# Tuning an antibody against a bacterial carbohydrate-binding protein

The starting design is an antibody Fv, a heavy-chain and a light-chain variable domain, with no reliably predicted way of sitting on its target, a carbohydrate-binding protein from a Bacillota bacterium. Every structure and binding effect here is computed, not measured. Residues are numbered sequentially along each chain.

Target sequence: MDSVTPPKESIFKGDGVLVTPTPITAGEEVQVWYAGSLAKSGARQVFLHYGVGPGAWQQVRDIPMTQSSPSVWTCTIRAASGGRLEMCFHDGAGNWDNNFGKNWSYTIHTGLRQ

Starting design, the current lead: VH: QVQLQESGPGLVKPSETLSLTCTVSGGSSSSTVHGDGWIRQPPGKGLEWIGSIFPSGFALYNPSLKSRVTISVDTSKNQFSLKMNSMTAADTAVYYCARSEFSPNFKIVSRDNPKFDYWGQGTLVTVSS VL: QSALTQPPSVSGAPGQRVAISCTGSSANFGAGKRVHWYQQLPRTAPKLLIYGNNNRVSGVPDRFSGSQSGTSASLVITGLQPEDEADYFCQSFDSSLYAQVFGTGTKVTVL

In silico complex, binder last:
């Protein structure tokens, strides 16, 4: 686990997800924090299901998250080379949190130093 | 389409272990997320979920049965199985295997909780001497 | 005791409307979990009929509809047909048990 301290619950406004840092830079690590409906329902494990959009998700991965507090889960991922980071969550038991069908989507900025 | 077929003995002696296998044929694309489960129905009675297993290898069991149930998967044979120890007459039932499927493109996944999209035809298991 | 309760039976004449209730709790669809419905024709396996409270599976006639509010869910059959005679089960996920749960089942009889 690459995080030090979980964000306070007040930061998880609305949808229960925080991605840091934002804006997301291509190729860099980002921390994903989850305190949404699965965590509130007492899920015993949470997985991040993510890929590259827009449209049909590419390079789809499914990774376990680490519980950093009773109500907060986290993991670290490396941002793709561009496109959009698309995410949803599940508990490994078939329950999904897909933000009421909207998912979570963030622009991956290519911000090239070149 | 996905097809499921249960196989195993129809008669089990009291205190012995039931072993059933479900063979899955036909198929979703590799982009589909699924879970596989066992459900039983005593004659003339309702449906009882026994447990499910998911691609991660994580299995979830009905708390009332957990102590004597194991579900496992053999991906090389497209099979998953049920072991249930210490069978009694109360365990006489039709045993179904079933599959839950999620959105094939992962863009819009199933909301909240799984549904059982595909069912085997069931196999009657009688517990009797 | 089942987490989801249904009446044991309902009946109606052809062409009539019947409603099948499913009572849950704050541990399942009272807290936002979805309700799914299955039809089981005599001596056959169950099949998925309605999912996500109110979505019909492809091929299911529009005389079948579902709804959910609070701890109550309903499957309604309008224009009842002889082939609708079957057992019907609701299903959801219970967060307290952390388990899939089926309703007690309702036999629909066409008079």
């Amino acid at each position: 686990m690459d995080s030090v301290t979980p964000p306070k619950e007040s930061i998880f406004k609305g949808d229960g997800v925080l991605v840091t840092p934002t804006p997301i830079t291509a190729g860099e690590e980002v921390q994903v924090w989850y305190a949404g409906s699965l965590a509130k329902s007492g899920a015993r494990q949470v997985f991040l299901h993510y890929g590259v959009g827009p449209g049909a998700w590419q390079q789809v991965r499914d990774i376990p998250m680490t519980q950093s507090s009773p109500s907060v889960w986290t993991c670290t991922i490396r941002a793709a080379s561009g496109g959009r980071l698309e995410m949803c969550f599940h508990d490994g038991a078939g329950n999904w949190d897909n933000n009421f069908g909207k998912n979570w989507s963030y622009t991956i900025h290519t911000g090239l130093r070149q | 389409q996905v097809q499921l077929q249960e196989s195993g003995p129809g008669l089990v002696k009291p205190s012995e272990t039931l072993s059933l296998t479900c063979t899955v044929s036909g198929g979703s694309s590799s982009s589909t997320v699924h879970g596989d489960g066992w459900i039983r129905q005593p004659p003339g009675k309702g449906l009882e979920w026994i447990g499910s297993i998911f691609p991660s290898g994580f299995a979830l069991y009905n708390p009332s049965l957990k102590s004597r149930v194991t579900i496992s998967v053999d991906t090389s044979k497209n099979q998953f199985s049920l072991k249930m120890n210490s069978m009694t007459a109360a365990d006489t039932a039709v045993y179904y295997c079933a599959r839950s499927e999620f959105s094939p493109n992962f863009k819009i996944v199933s909301r909240d909780n799984p549904k059982f999209d595909y069912w085997g035809q069931g196999t009657l298991v009688t517990v009797s001497s | 005791q089942s987490a989801l309760t249904q009446p044991p039976s309902v009946s109606g004449a052809p062409g009539q409307r019947v409603a099948i209730s499913c009572t849950g709790s704050s541990a399942n669809f009272g807290a936002g979990k979805r309700v799914h419905w299955y039809q089981q024709l005599p001596r056959t396996a169950p099949k998925l009929l309605i999912y996500g409270n109110n979505n019909r599976v492809s091929g299911v006639p529009d005389r079948f509809s579902g709804s959910q509010s609070g701890t109550s869910a309903s499957l309604v059959i309008t224009g009842l047909q002889p082939e609708d005679e079957a057992d019907y089960f609701c299903q959801s996920f219970d967060s307290s048990l952390y388990a899939q749960v089926f309703g007690t089942g309702t036999k629909v009889t066409v008079l």

## Light-chain loops and CDR-H2

The first mutant swaps light-chain phenylalanine 93 to valine and serine 95 to threonine. It is predicted to bind less favorably than the current lead. Neither has a dependable pose, so contacts cannot explain why.

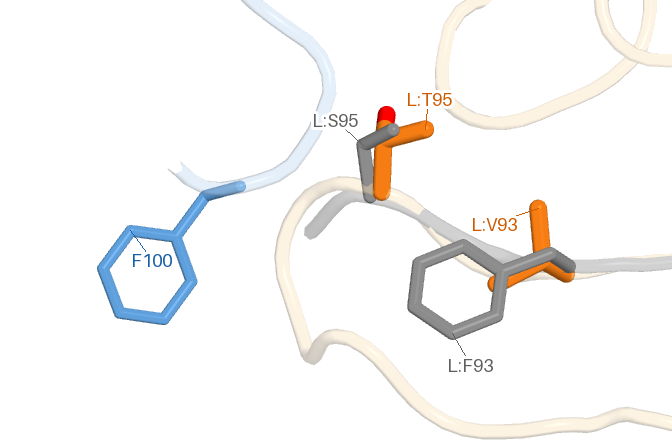
Light-chain phenylalanine 93 to valine and serine 95 to threonine near target Phe100, with the old binder laid onto the new pose (old side chains gray, new orange, target blue). The close-ups each come from a single predicted structure, whose polar contacts are dashed; a bond that most other predictions lack is treated as absent in the text.

Given heavy-chain leucine 60 to glutamate and light-chain tyrosine 98 to glutamine, binding is expected to diminish. Both swaps add polarity, but the pose remains too uncertain to interpret.

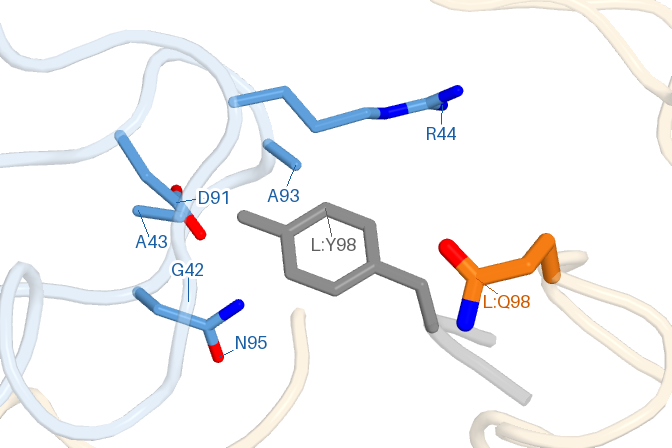
Light-chain tyrosine 98 to glutamine, with target Ala43, Arg44, Asp91 and Ala93.

With heavy-chain phenylalanine 58 to tyrosine and light-chain lysine 33 to tyrosine, predicted binding strength is higher, and this mutant becomes the current lead. A definite pose emerges: heavy-chain Tyr58 rests against target Gln45, Phe47 and Gly92, and light-chain Tyr33 against target Asn95. Tyrosine's ring and hydroxyl plausibly suit this partly polar surface, though neither swap is tested alone.

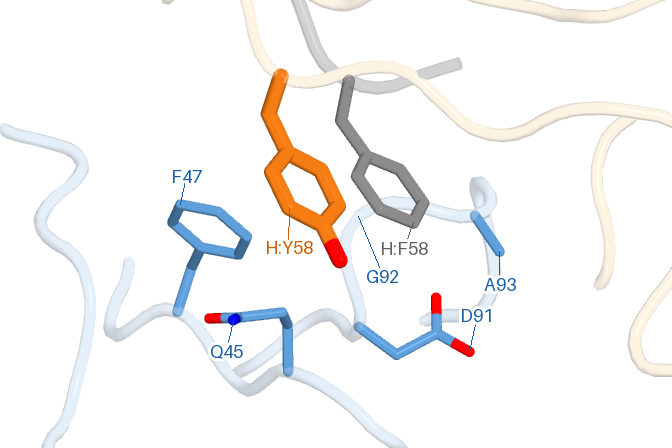
Heavy-chain phenylalanine 58 to tyrosine, with target Gln45, Phe47 and Gly92.

## CDR-H3 and light-chain position 98

Heavy-chain serine 110 to valine, paired with light-chain tyrosine 98 to asparagine, brings a predicted loss in binding. In the current lead, heavy-chain Ser110 lies against target Phe100, while light-chain Tyr98 contacts target Ala43, Arg44 and Ala93 and hydrogen-bonds to Asp91. Asparagine may be too short to do likewise, but the mutant's pose is unreliable.

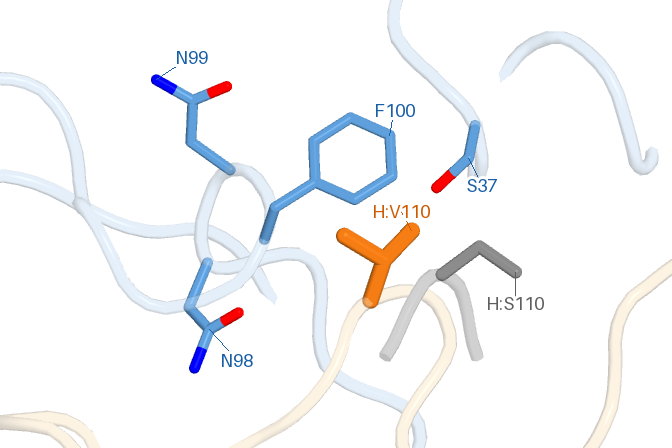
Heavy-chain serine 110 to valine, with target Asn98, Asn99 and Phe100.

With heavy-chain aspartate 112 to tyrosine, heavy-chain asparagine 113 to leucine and light-chain tyrosine 98 to valine introduced, computed affinity falls. Heavy-chain Asp112 had a backbone hydrogen bond to target Trp96, and Asn113 grazed target Gly94 and Asn95. The pose is again uncertain, perhaps from added bulk there or the missing light-chain tyrosine.

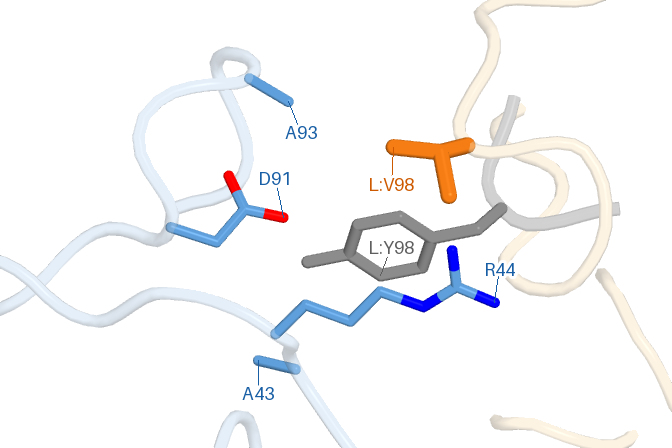
Light-chain tyrosine 98 to valine, with target Ala43, Arg44, Asp91 and Ala93.

The heavy-chain asparagine 113 to glycine mutant is predicted to bind about as favorably as the current lead, which stays. Either residue only brushes target Gly94 and Asn95, suggesting the side chain contributes little. Nearby contacts trade off: heavy-chain Ile108 gains target Trp96, while heavy-chain Pro104 loses target Trp57 and Cys88.

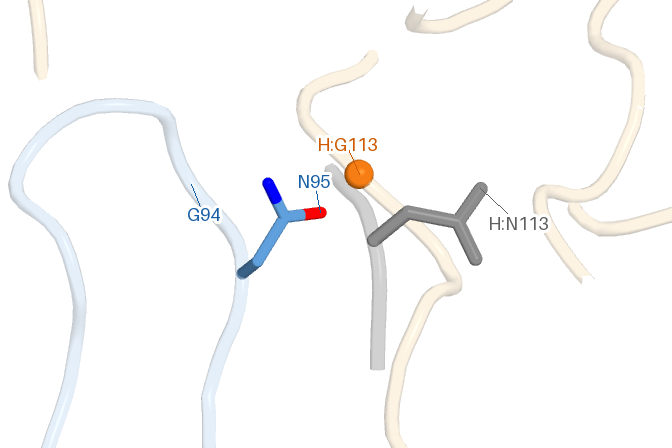
Heavy-chain asparagine 113 to glycine, with target Gly94 and Asn95.

Given heavy-chain threonine 32 to glutamine, heavy-chain proline 114 to alanine and light-chain tyrosine 98 to phenylalanine, the model expects weaker binding. Heavy-chain Thr32 had no stable contact, whereas Pro114 lay against target Gly94. Phenylalanine keeps the light-chain ring but lacks a hydroxyl to offer target Asp91. With no reliable pose, the cause stays open.

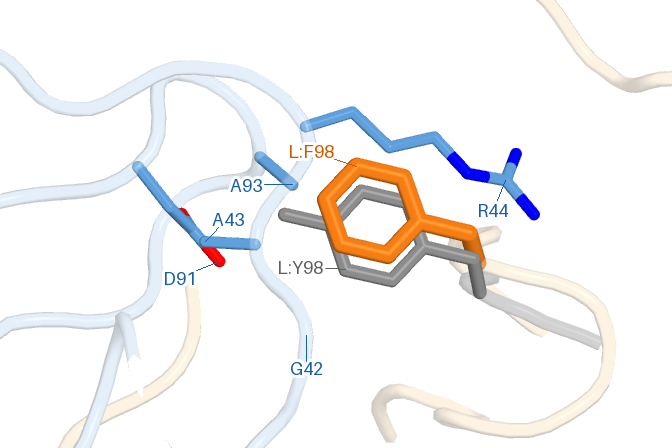
Light-chain tyrosine 98 to phenylalanine, with target Ala43, Arg44, Asp91 and Ala93.

For heavy-chain proline 104 to alanine and proline 114 to leucine, predicted binding strength is far lower, and the pose becomes doubtful. Heavy-chain Pro104 nestled against target Trp57 and Cys88, its backbone hydrogen-bonding to target Asn98 and Asn103. Proline restricts backbone motion, so removing both may loosen the loop as well as disturb its packing.

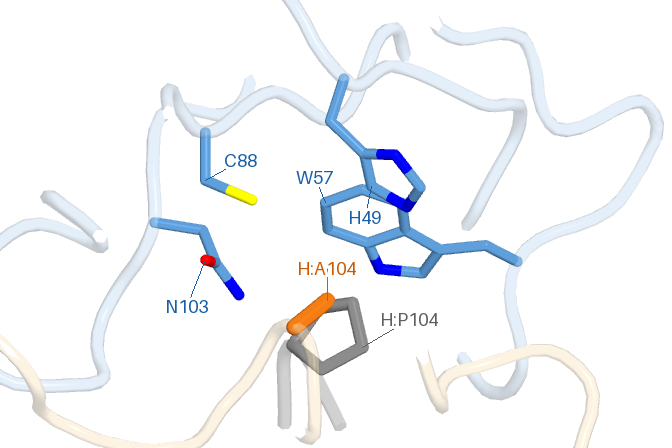
Heavy-chain proline 104 to alanine, with target His49, Trp57, Cys88 and Asn103.

## CDR-H1 and CDR-H2

Heavy-chain glycine 35 to leucine brings a large predicted gain, giving a new current lead. The glycine had no stable contact, and the leucine only grazes target Ala93 and Gly94. Elsewhere, light-chain Tyr98 gains hydrogen bonds to the target backbone at Arg44 and Asp91, and light-chain Gln100 gains one at Ala93, while heavy-chain Phe54 leaves Ala93. The benefit may be indirect, with leucine filling space and settling neighboring loops.

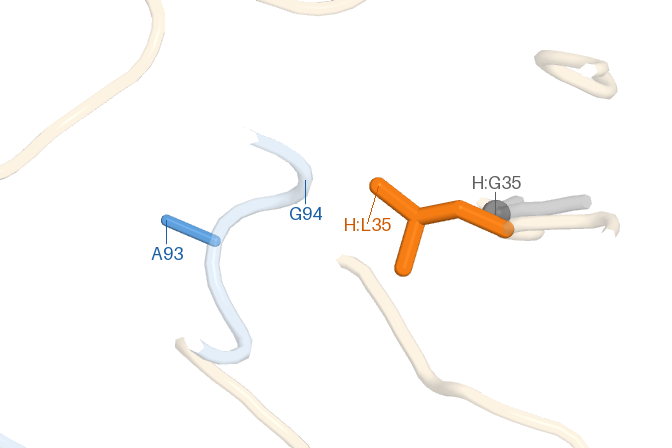
Heavy-chain glycine 35 to leucine, with target Ala93 and Gly94.

With heavy-chain threonine 32 to serine and phenylalanine 54 to isoleucine introduced, computed affinity rises, and both swaps are kept. Heavy-chain position 32 still makes no lasting contact. Heavy-chain Phe54 lay on target His90 and Gly92, whereas Ile54 meets Phe47 and Gly92. The smaller hydrophobic group may allow closer seating: heavy-chain Leu35 now presses on target Ala93, although light-chain Tyr98 loses its bonds to the target backbone.

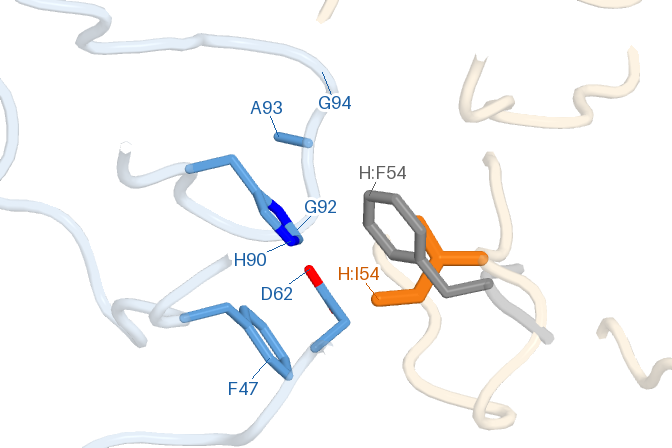
Heavy-chain phenylalanine 54 to isoleucine, with target Phe47, His90 and Gly92.

## CDR-H3 and the surrounding loops

Heavy-chain aspartate 112 to glutamine with light-chain valine 57 to proline leaves predicted binding about level, so neither is kept. Heavy-chain Asp112 by now only skims target Gly94, Asn95 and Trp96. Glutamine makes a backbone hydrogen bond to target Trp96 and also bonds to Asn98, perhaps merely replacing bonds to water. Light-chain position 57 has no stable contact either way.

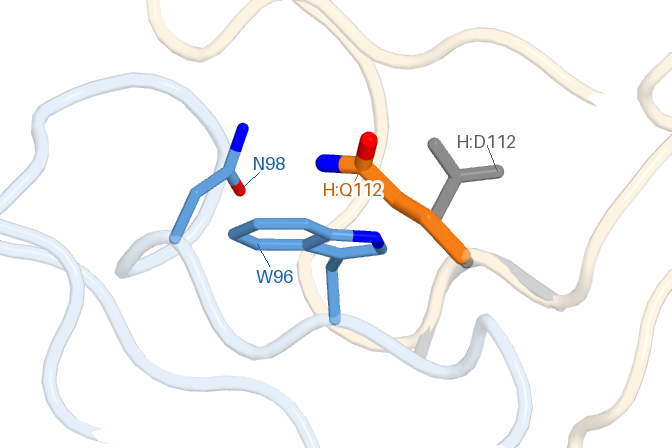
Heavy-chain aspartate 112 to glutamine, with target Trp96 and Asn98.

Given heavy-chain lysine 107 to arginine, isoleucine 108 to leucine and asparagine 113 to glycine, binding is expected to improve, and this mutant becomes the current lead. Heavy-chain Ile108 only brushed target Phe100, but Leu108 sits against target Trp96 and Asn98. Heavy-chain positions 107 and 113 remain marginal contacts. Leucine, branching farther from the backbone, may fit the tryptophan better, though its effect is not isolated.

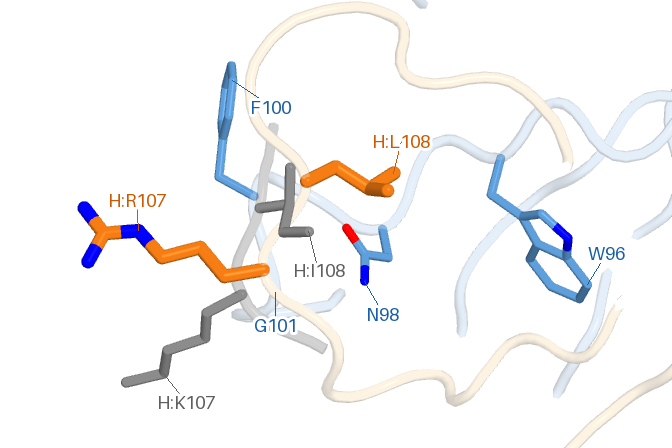
Heavy-chain isoleucine 108 to leucine and lysine 107 to arginine, with target Trp96, Asn98, Phe100 and Gly101.

For heavy-chain leucine 60 to glutamate, heavy-chain leucine 108 to valine and light-chain tyrosine 98 to leucine, predicted binding strength is lower. Heavy-chain Glu60 retains contact with target Ala93 and adds a salt bridge to target Arg44, but heavy-chain Lys66 now sits near that like-charged arginine. The shorter heavy-chain Val108 loses target Trp96, and light-chain Leu98 loses target Ala43 and the hydrogen bond to Asp91. These costs apparently outweigh the salt bridge.

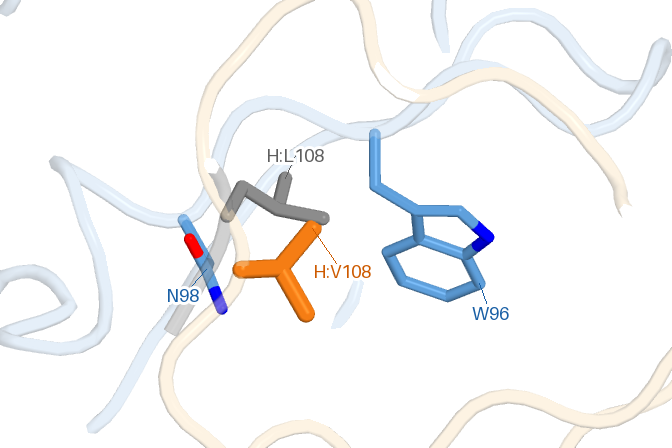
Heavy-chain leucine 108 to valine, with target Trp96 and Asn98.

Light-chain phenylalanine 93 to tryptophan makes little predicted difference and is not kept. The larger ring lies against target Ala93 and Asn95, which phenylalanine only grazed. Meanwhile, light-chain Tyr98 trades its hydrogen bond to target Asp91 for one to the Arg44 backbone, possibly offsetting the extra packing.

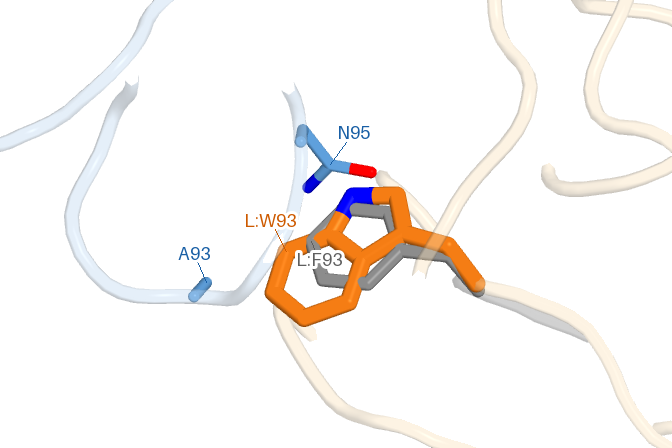
Light-chain phenylalanine 93 to tryptophan, with target Ala93 and Asn95.

With heavy-chain isoleucine 54 to glutamine and arginine 111 to alanine introduced, computed affinity falls sharply. Glutamine only skims target Phe47 and Gly92, where isoleucine fitted closely, and alanine cannot make arginine's hydrogen bond to target Ser41. Heavy-chain Val33 also loses target His49, and heavy-chain Leu108 loses target Trp96 and Asn98. Either swap could underlie this wider loosening.

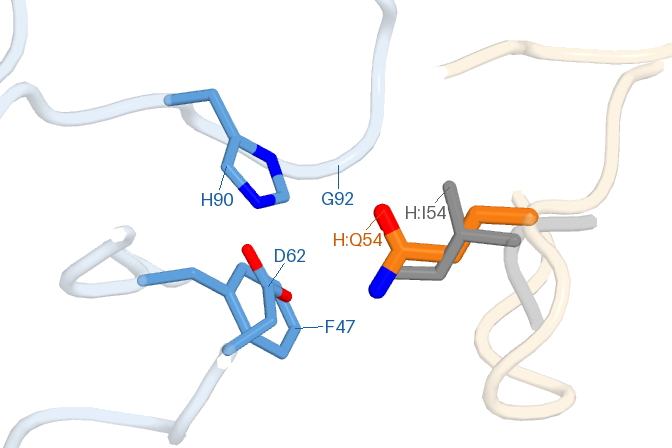
Heavy-chain isoleucine 54 to glutamine, with target Phe47, Asp62, His90 and Gly92.

## What the target wants

The best design overall carries heavy-chain Ser32, Leu35, Ile54, Tyr58, Arg107, Leu108 and Gly113, plus light-chain Tyr33. It has a confidently modelled interface and is predicted to bind far better than the start.

Final design: VH: QVQLQESGPGLVKPSETLSLTCTVSGGSSSSSVHLDGWIRQPPGKGLEWIGSIIPSGYALYNPSLKSRVTISVDTSKNQFSLKMNSMTAADTAVYYCARSEFSPNFRLVSRDGPKFDYWGQGTLVTVSS VL: QSALTQPPSVSGAPGQRVAISCTGSSANFGAGYRVHWYQQLPRTAPKLLIYGNNNRVSGVPDRFSGSQSGTSASLVITGLQPEDEADYFCQSFDSSLYAQVFGTGTKVTVL

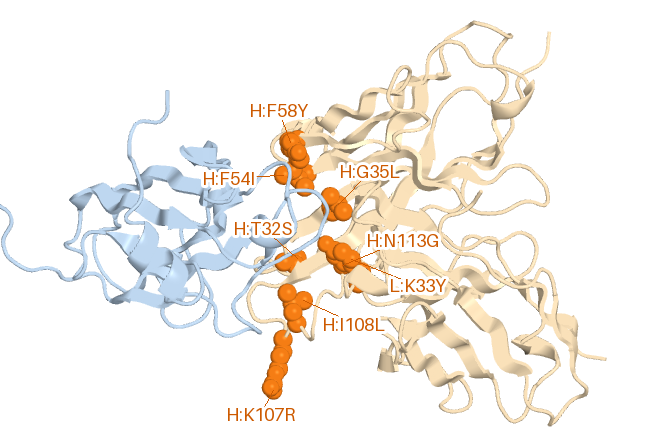
The final complex, with the target pale blue, the binder pale orange and side chains that differ from the start as orange spheres.

The predictions favor hydrophobic and aromatic cover for target Phe47 and the Gly92 to Gly94 loop, supplied by heavy-chain Leu35, Ile54, Tyr58, Leu60 and Pro114. Of these, only Leu35 shows its benefit in a single swap. Target Trp96 takes nonpolar partners in heavy-chain Val33, Phe102 and Leu108, while target Trp57 meets heavy-chain Pro104.

Hydrogen bonds complete the modelled fit: the heavy-chain 104 to 106 stretch to target Asn98 and Asn103, heavy-chain Arg111 to target Ser41, light-chain Gln100 to the target Ala93 backbone, and light-chain Tyr98 to target Asp91. Every mutant replacing that tyrosine is predicted to bind worse, though each carries other swaps.

With the same caveat, the predictions argue against removing the CDR-H3 prolines, making heavy-chain position 54 or 60 polar, or shortening heavy-chain Leu108 or Arg111. Close, nonpolar fit appears to matter more here than an extra hydrogen bond or salt bridge.